Q: The target is a DUF1508 domain-containing protein from an unclassified Chryseobacterium, possibly a single domain of it: MNNNYNIVITETPSGYYNFILKNDKSSLLFSENYTSRSGCNNGAESLKINAKKISNYTSLKNQTKYFFIVKAANGQILAQSKKYESESKLRNEIEKIILIFENNISIINE

The starting design is a 68-residue minibinder: MSENTVDFTLSMIKDNLFKDYEKNGSIEEAVREVVLEYYAAIGGGKQYSPEEFVEAFLKRFKEYLKEQ

Predicted structure:
Amino acid sequence: MNNNYNIVITETPSGYYNFILKNDKSSLLFSENYTSRSGCNNGAESLKINAKKISNYTSLKNQTKYFFIVKAANGQILAQSKKYESESKLRNEIEKIILIFENNISIINE
Amino acid sequence: MSENTVDFTLSMIKDNLFKDYEKNGSIEEAVREVVLEYYAAIGGGKQYSPEEFVEAFLKRFKEYLKEQ
């Protein structure tokens, strides 16, 4: 179930833009900084499409922590996840995130 | 490769870079070893060669260490 997750675009104090998949409790996916709001919006729209397909997820390990990235078809990294303590938690979280995107997620510009 | 993209990717692997650097004392060796390990996942398709990737990260990691 989608616990009110949205893709939220914000402007940083330094004048960049990024998006985060978040709700009131958690932030799950984080984008790179973009130099324009339009570039950031294009990235967020690309995430909506690409995050529905498990084949676009790549699982990685950093020391003892697990995380994943979501890629566009051209290999561009759209988002990275937060870190998880185990491979099983990582797999469960990927499944949950795919379901979130299947349930018509909104992009909110703040 | 833009600074924003390098910083984004650096945030993924920085703990590995610091650990390798602390162990071996070589910024260049740490960057080369760790960045190439992740290249298949983070290399942007075929947009950047392995050497272009290493070069960008070497420049940025040096700057990051100065800011610390």

Where do the two meet?

A: Every structure and outcome here is predicted, with no measured binding data involved. The site spans target strands bearing the nonpolar F30, L60, F67 and I69, and loops that include E32, N33, Q63 and N74 through I77. The binder's first helix lays F8 and M12 against this surface, with hydrogen bonds from N4, T5, S11 and N16 around them. Its second helix contributes Y38, A41 and I42.

Q: Each step is compared with the parent sequence, the best design so far. Does the variant with T5R and M12V bind the target less well than the start?

A: Yes, it is predicted to bind far less well. In the parent sequence, T5 hydrogen-bonds to the target's E32, and M12 rests against the target's F67, I69, I77 and Q80. The variant has no reliably modelled binding position. Valine may be too short for that patch, but either replacement could be responsible.

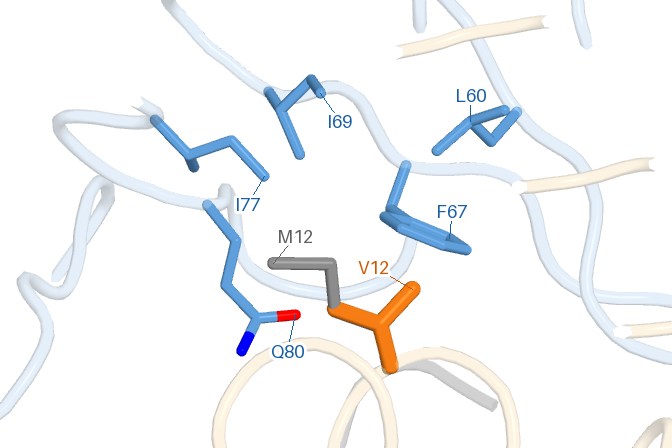
M12V with target L60, F67, I69, I77 and Q80, showing the old side chain in gray, the new one in orange and target residues in blue. These views use one predicted model apiece and draw its polar contacts as dashes; the description keeps to bonds found in a majority of the models.

Q: Is binding to the target worse or better with I42V?

A: Worse, by prediction. The binder's I42, on the second helix, leans on the target's I77. Valine is a carbon smaller and may fill that space less well, though the variant's placement is too uncertain to show its contacts.

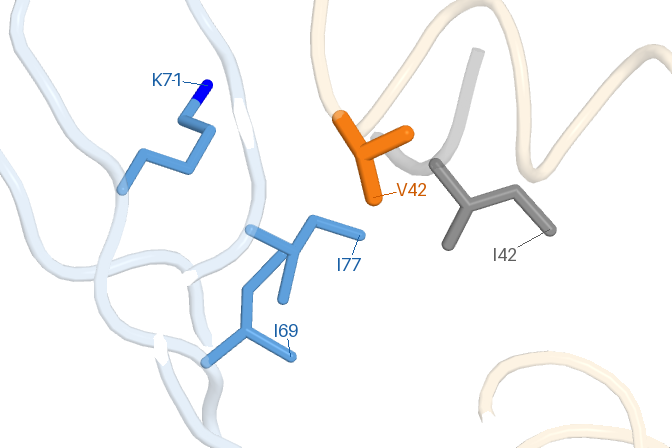
I42V beside target I69, K71 and I77.

Q: True or false: relative to the parent sequence, G45L would favor binding.

A: False; it is expected to disfavor binding. This binder loop glycine only grazes the target's N74 and G75, whereas leucine reaches target I77. Binder I42 gains contacts too, but binder M12 leaves target I77, binder A41 leaves target L60, and binder Y38 loses its hydrogen bond to target K61. The losses may outweigh the gains, and the starting design stays.

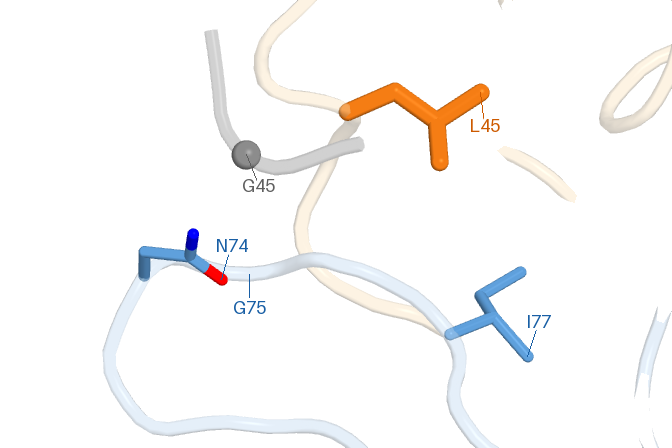
G45L near target N74, G75 and I77.

Q: Is binding preserved in the K19A variant?

A: Preserved and improved in the prediction, so K19A enters the parent sequence. The lysine, on the binder's first helix, lies against the target's Q63, which alanine hardly reaches. Binder F8 also loses contact with target F30. These changes don't explain the gain, although alanine's preference for helices may help.

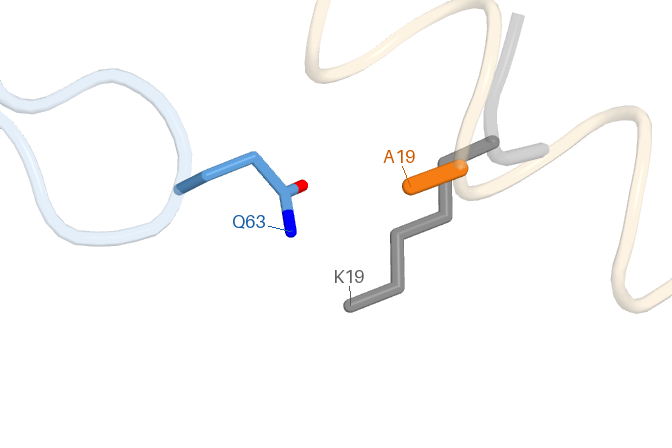
K19A next to target Q63.

Q: In which direction, if any, does binding move with A56D?

A: Sharply downward: predicted binding deteriorates. Position 56 is on the binder's third helix, and neither residue keeps a contact with the target. Yet binder M12 comes away from the target's I69 and I77. Aspartate is charged and a poor helix former, so it may disturb the fold that positions the interface.

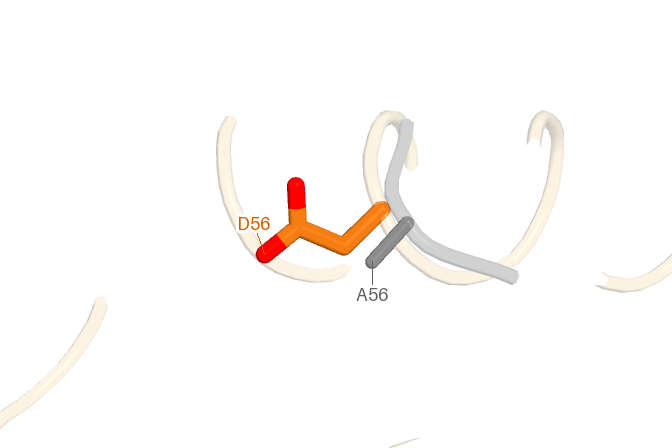
A56D, with no target residue close enough to be drawn.

Q: Does the binder bind the target better with Y38F?

A: Yes, better as modelled, and the replacement is kept. Removing the hydroxyl from this second-helix residue ends a hydrogen bond to the backbone of target K61, but the ring stays against target L60. Binder F8 regains target F30 and binder D15 engages target N62, while binder A41 loses its hold on target L60 and K71. A purely nonpolar ring plausibly suits this spot better.

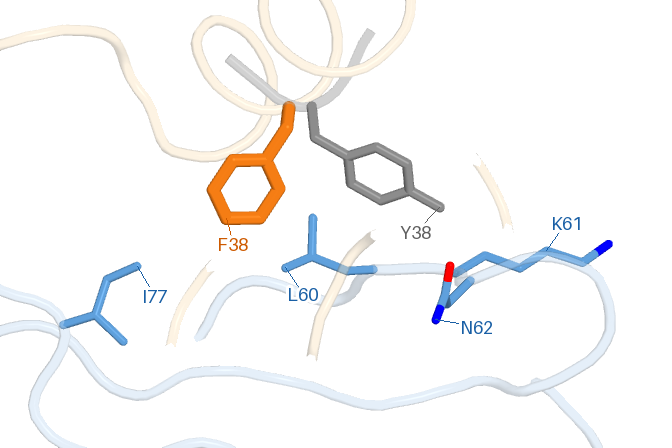
Y38F among target L60, K61, N62 and I77.

Q: Does the variant with M12N and D15L bind less well than the parent sequence?

A: Yes, far less well, according to the prediction. Binder M12 covers the nonpolar patch around target F67 and I69, while binder D15 touches target N62 and Q63. The variant cannot be placed with confidence. A short polar asparagine seems a poor match for that patch, as does leucine for the amides, but their effects aren't separated.

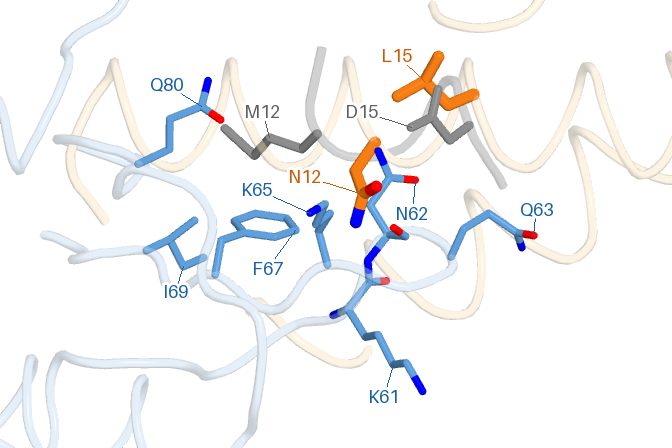
M12N and D15L laid onto the earlier design's pose, with target K61, N62, Q63, F67, I69 and Q80.

Q: Is binding worse or better with N4G, M12Q, K14I and I42F together?

A: Much worse, as computed. In the parent sequence, N4 hydrogen-bonds to the backbone of target N33, M12 occupies the nonpolar patch, K14 skims target N62, and I42 meets target I69. No dependable arrangement emerges for the variant. A polar residue at binder position 12 is again a suspect, as is the bulk of F42, but no single replacement can be blamed.

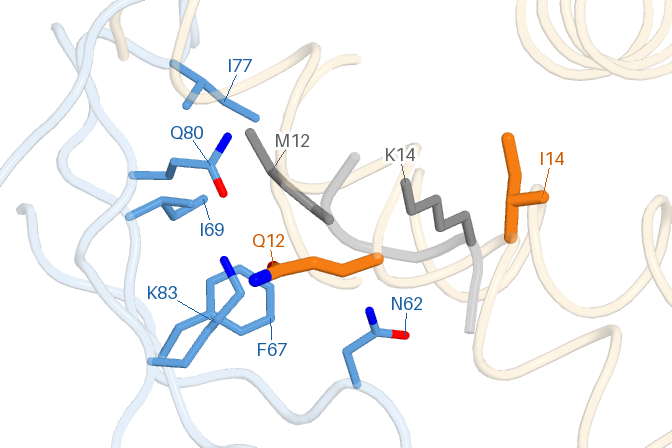
M12Q and K14I laid onto the earlier design's pose, with target N62, F67, I69, I77, Q80 and K83.

Q: True or false: K14L on its own would favor binding.

A: False; it is predicted to disfavor binding strongly. The binder's K14 makes only glancing contact with the target's N62, yet with leucine the complex has no convincing geometry. The contacts don't account for so large an effect. Perhaps the lysine's charge helps the binder keep its fold or orientation.

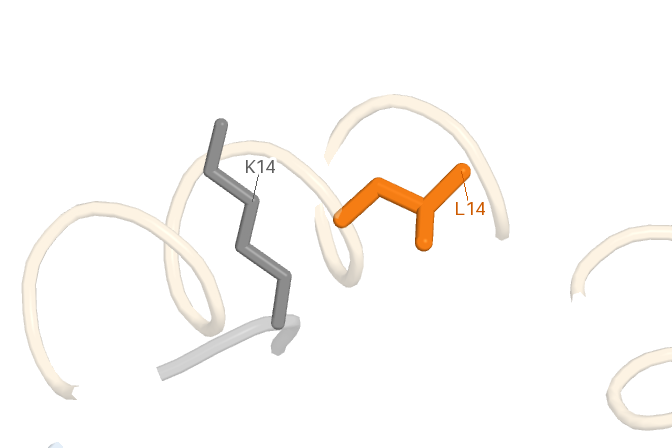
K14L, with no target residue near enough to appear.

Q: Is binding preserved when A19K restores the lysine?

A: No, predicted binding is reduced, so alanine stays. Both residues touch the target's Q63 here. With lysine, binder Q47 gains a hydrogen bond to the backbone of target Q76, but binder D15 and N16 lose theirs to target N62 and K61, respectively. The longer side chain may unsettle these neighbors.

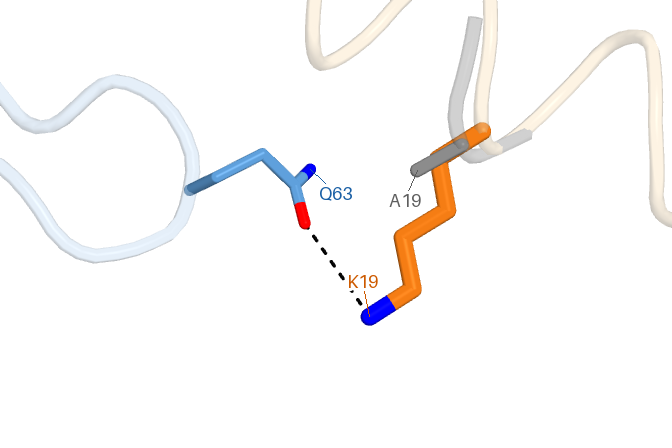
A19K alongside target Q63.

Q: For the variant with N16H, A41I, G43N and K46G, what is the direction of any change in binding?

A: Downward, by a large predicted margin. Binder N16 hydrogen-bonds along the target's K61, N62 and Q63, and binder K46 lies against target N74 and G75. Binder A41 and G43 have only marginal contacts. The variant's position is too uncertain to describe new ones. Histidine may not reproduce asparagine's bonding pattern, but this step doesn't isolate it.

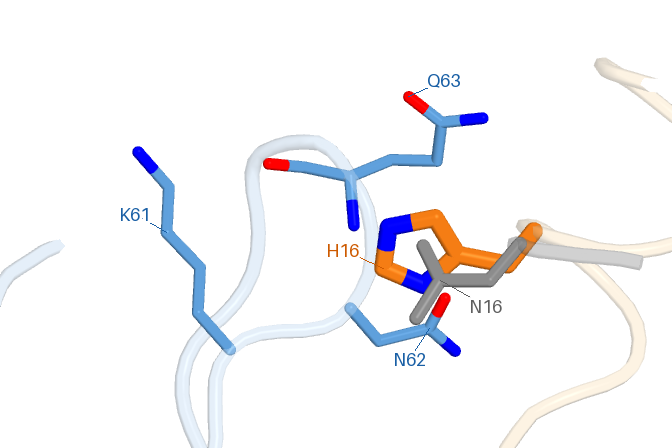
N16H facing target K61, N62 and Q63.

Q: Does the binder bind better with I42V and G45L combined?

A: Yes, it is expected to bind better, and both are carried forward. Binder V42 keeps the isoleucine's contact with target I69 and its backbone hydrogen bond to target K71, and adds target I77. Binder L45 also reaches I77, where glycine had no stable contact. The backbone of binder G44 now bonds to target K71, although binder M12 loses I77.

Each replacement alone is unfavorable in the starting design. The smaller valine may make room for leucine, but the parent sequence now also contains K19A and Y38F, which could matter too.

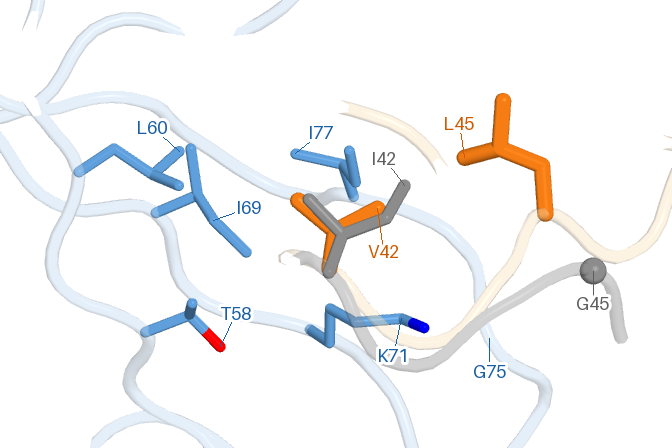
I42V and G45L with target T58, L60, I69, K71, G75 and I77.

Q: Does the variant with E3R, D20A, A41K and K46G bind less well than the parent sequence?

A: No, it is predicted to bind better, and it becomes the parent sequence. Binder K41 rests on target L60, presumably through its hydrocarbon stem, where alanine only brushed it. At binder position 46, lysine's contact with target N74 gives way to a main-chain hydrogen bond between glycine and target G75. Target I77 also returns to binder M12 from V42. Binder positions 3 and 20 make no lasting contact before or after. The credit belongs to the set as a whole.

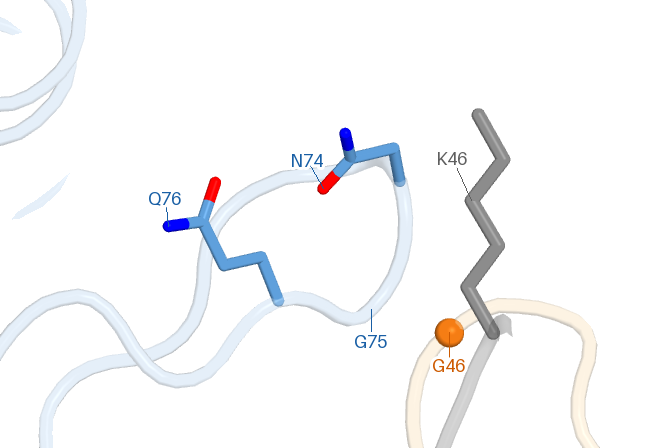
K46G beside target N74, G75 and Q76.

Q: Is binding worse or better with N4P and E37D?

A: Neither; computed binding is about unchanged, and the parent sequence stays. Proline gives up binder N4's hydrogen bond to the backbone of target N33, but touches both N33 and Y16 of the target, possibly an even trade. Binder position 37, on the second helix, has no persistent target contact with either acid.

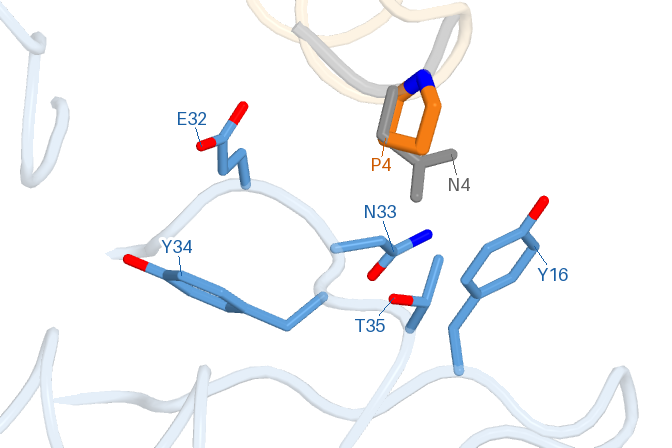
N4P near target Y16, E32, N33, Y34 and T35.

Q: True or false: N4S with A19Q would favor binding.

A: False; the pair is predicted to disfavor it heavily. Serine keeps the hydrogen bond to the backbone of target N33 but loses the packing there. Glutamine makes less contact with target Q63 than alanine does, and the backbone bond of binder D15 shifts from target N62 to Q63. That echoes the disturbance with lysine at position 19, though serine may also contribute.

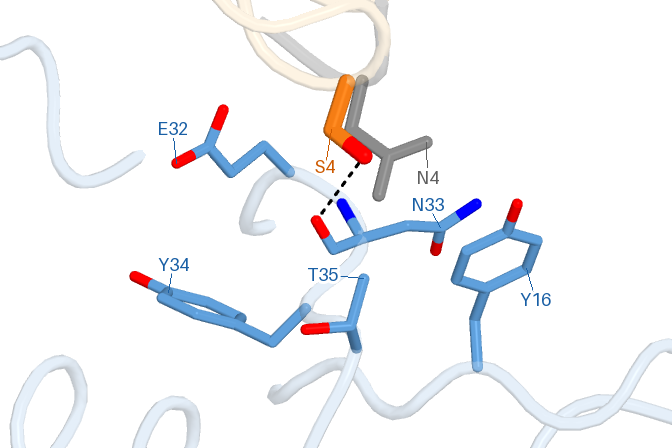
N4S near target Y16, E32, N33, Y34 and T35.

Q: Is binding preserved with N4P alone?

A: Yes, essentially preserved in the prediction, though the replacement isn't adopted. Again the hydrogen bond to target N33 is exchanged for contact with target Y16. Proline is often tolerated at the start of a helix, which may be why it fits here.

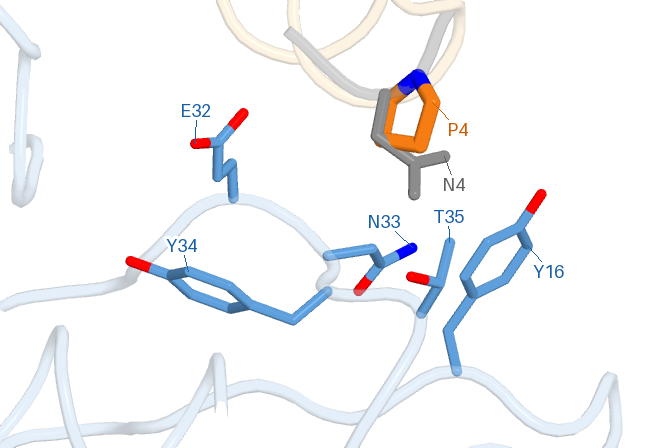
N4P as a single replacement, with target Y16, E32, N33, Y34 and T35.

Q: Which design is best overall?

A: The one carrying E3R, K19A, D20A, Y38F, A41K, I42V, G45L and K46G. It is predicted to bind far better than the start, with a confidently modelled interface. Its sequence is: MSRNTVDFTLSMIKDNLFAAYEKNGSIEEAVREVVLEFYAKVGGLGQYSPEEFVEAFLKRFKEYLKEQ

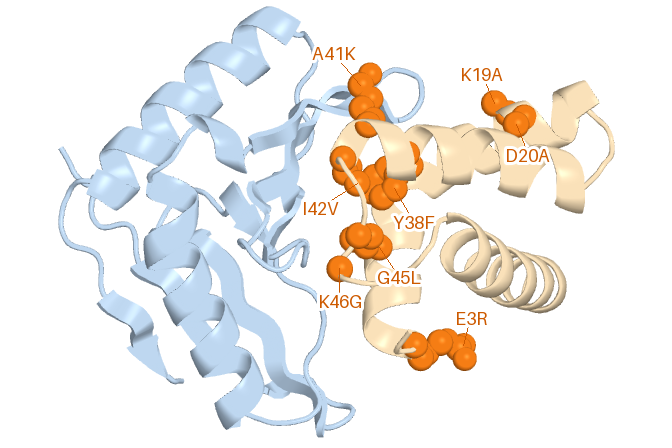
The whole final complex, with the target in pale blue, the binder in pale orange and side chains that differ from the start as orange spheres.

Q: What does this target want from a binder?

A: The predictions favor a nonpolar center with hydrogen bonds around it. On the binder's first helix, aromatic F8, never varied here, covers the target's F30, I77 and A79, while the long, flexible M12 covers its F67, I69 and I77. Polar binder residues T5, S11, D15 and N16 engage target E32, Q80 and the stretch from K61 to Q63. Binder position 4 accepts asparagine or proline, and position 19 prefers alanine to lysine.

Farther along the binder, the predictions favor phenylalanine over tyrosine at 38, against target L60, and V42 paired with L45 over target I69 and I77. Binder K41 and G46 are favored as part of a group, with the loop's backbone bonding to target K71 and G75.

They argue against aspartate at binder position 56 and leucine at 14, even though these positions have little or no target contact. They also suggest leaving M12 and N16 in place: every variant that changes either fares far worse, although always alongside other replacements.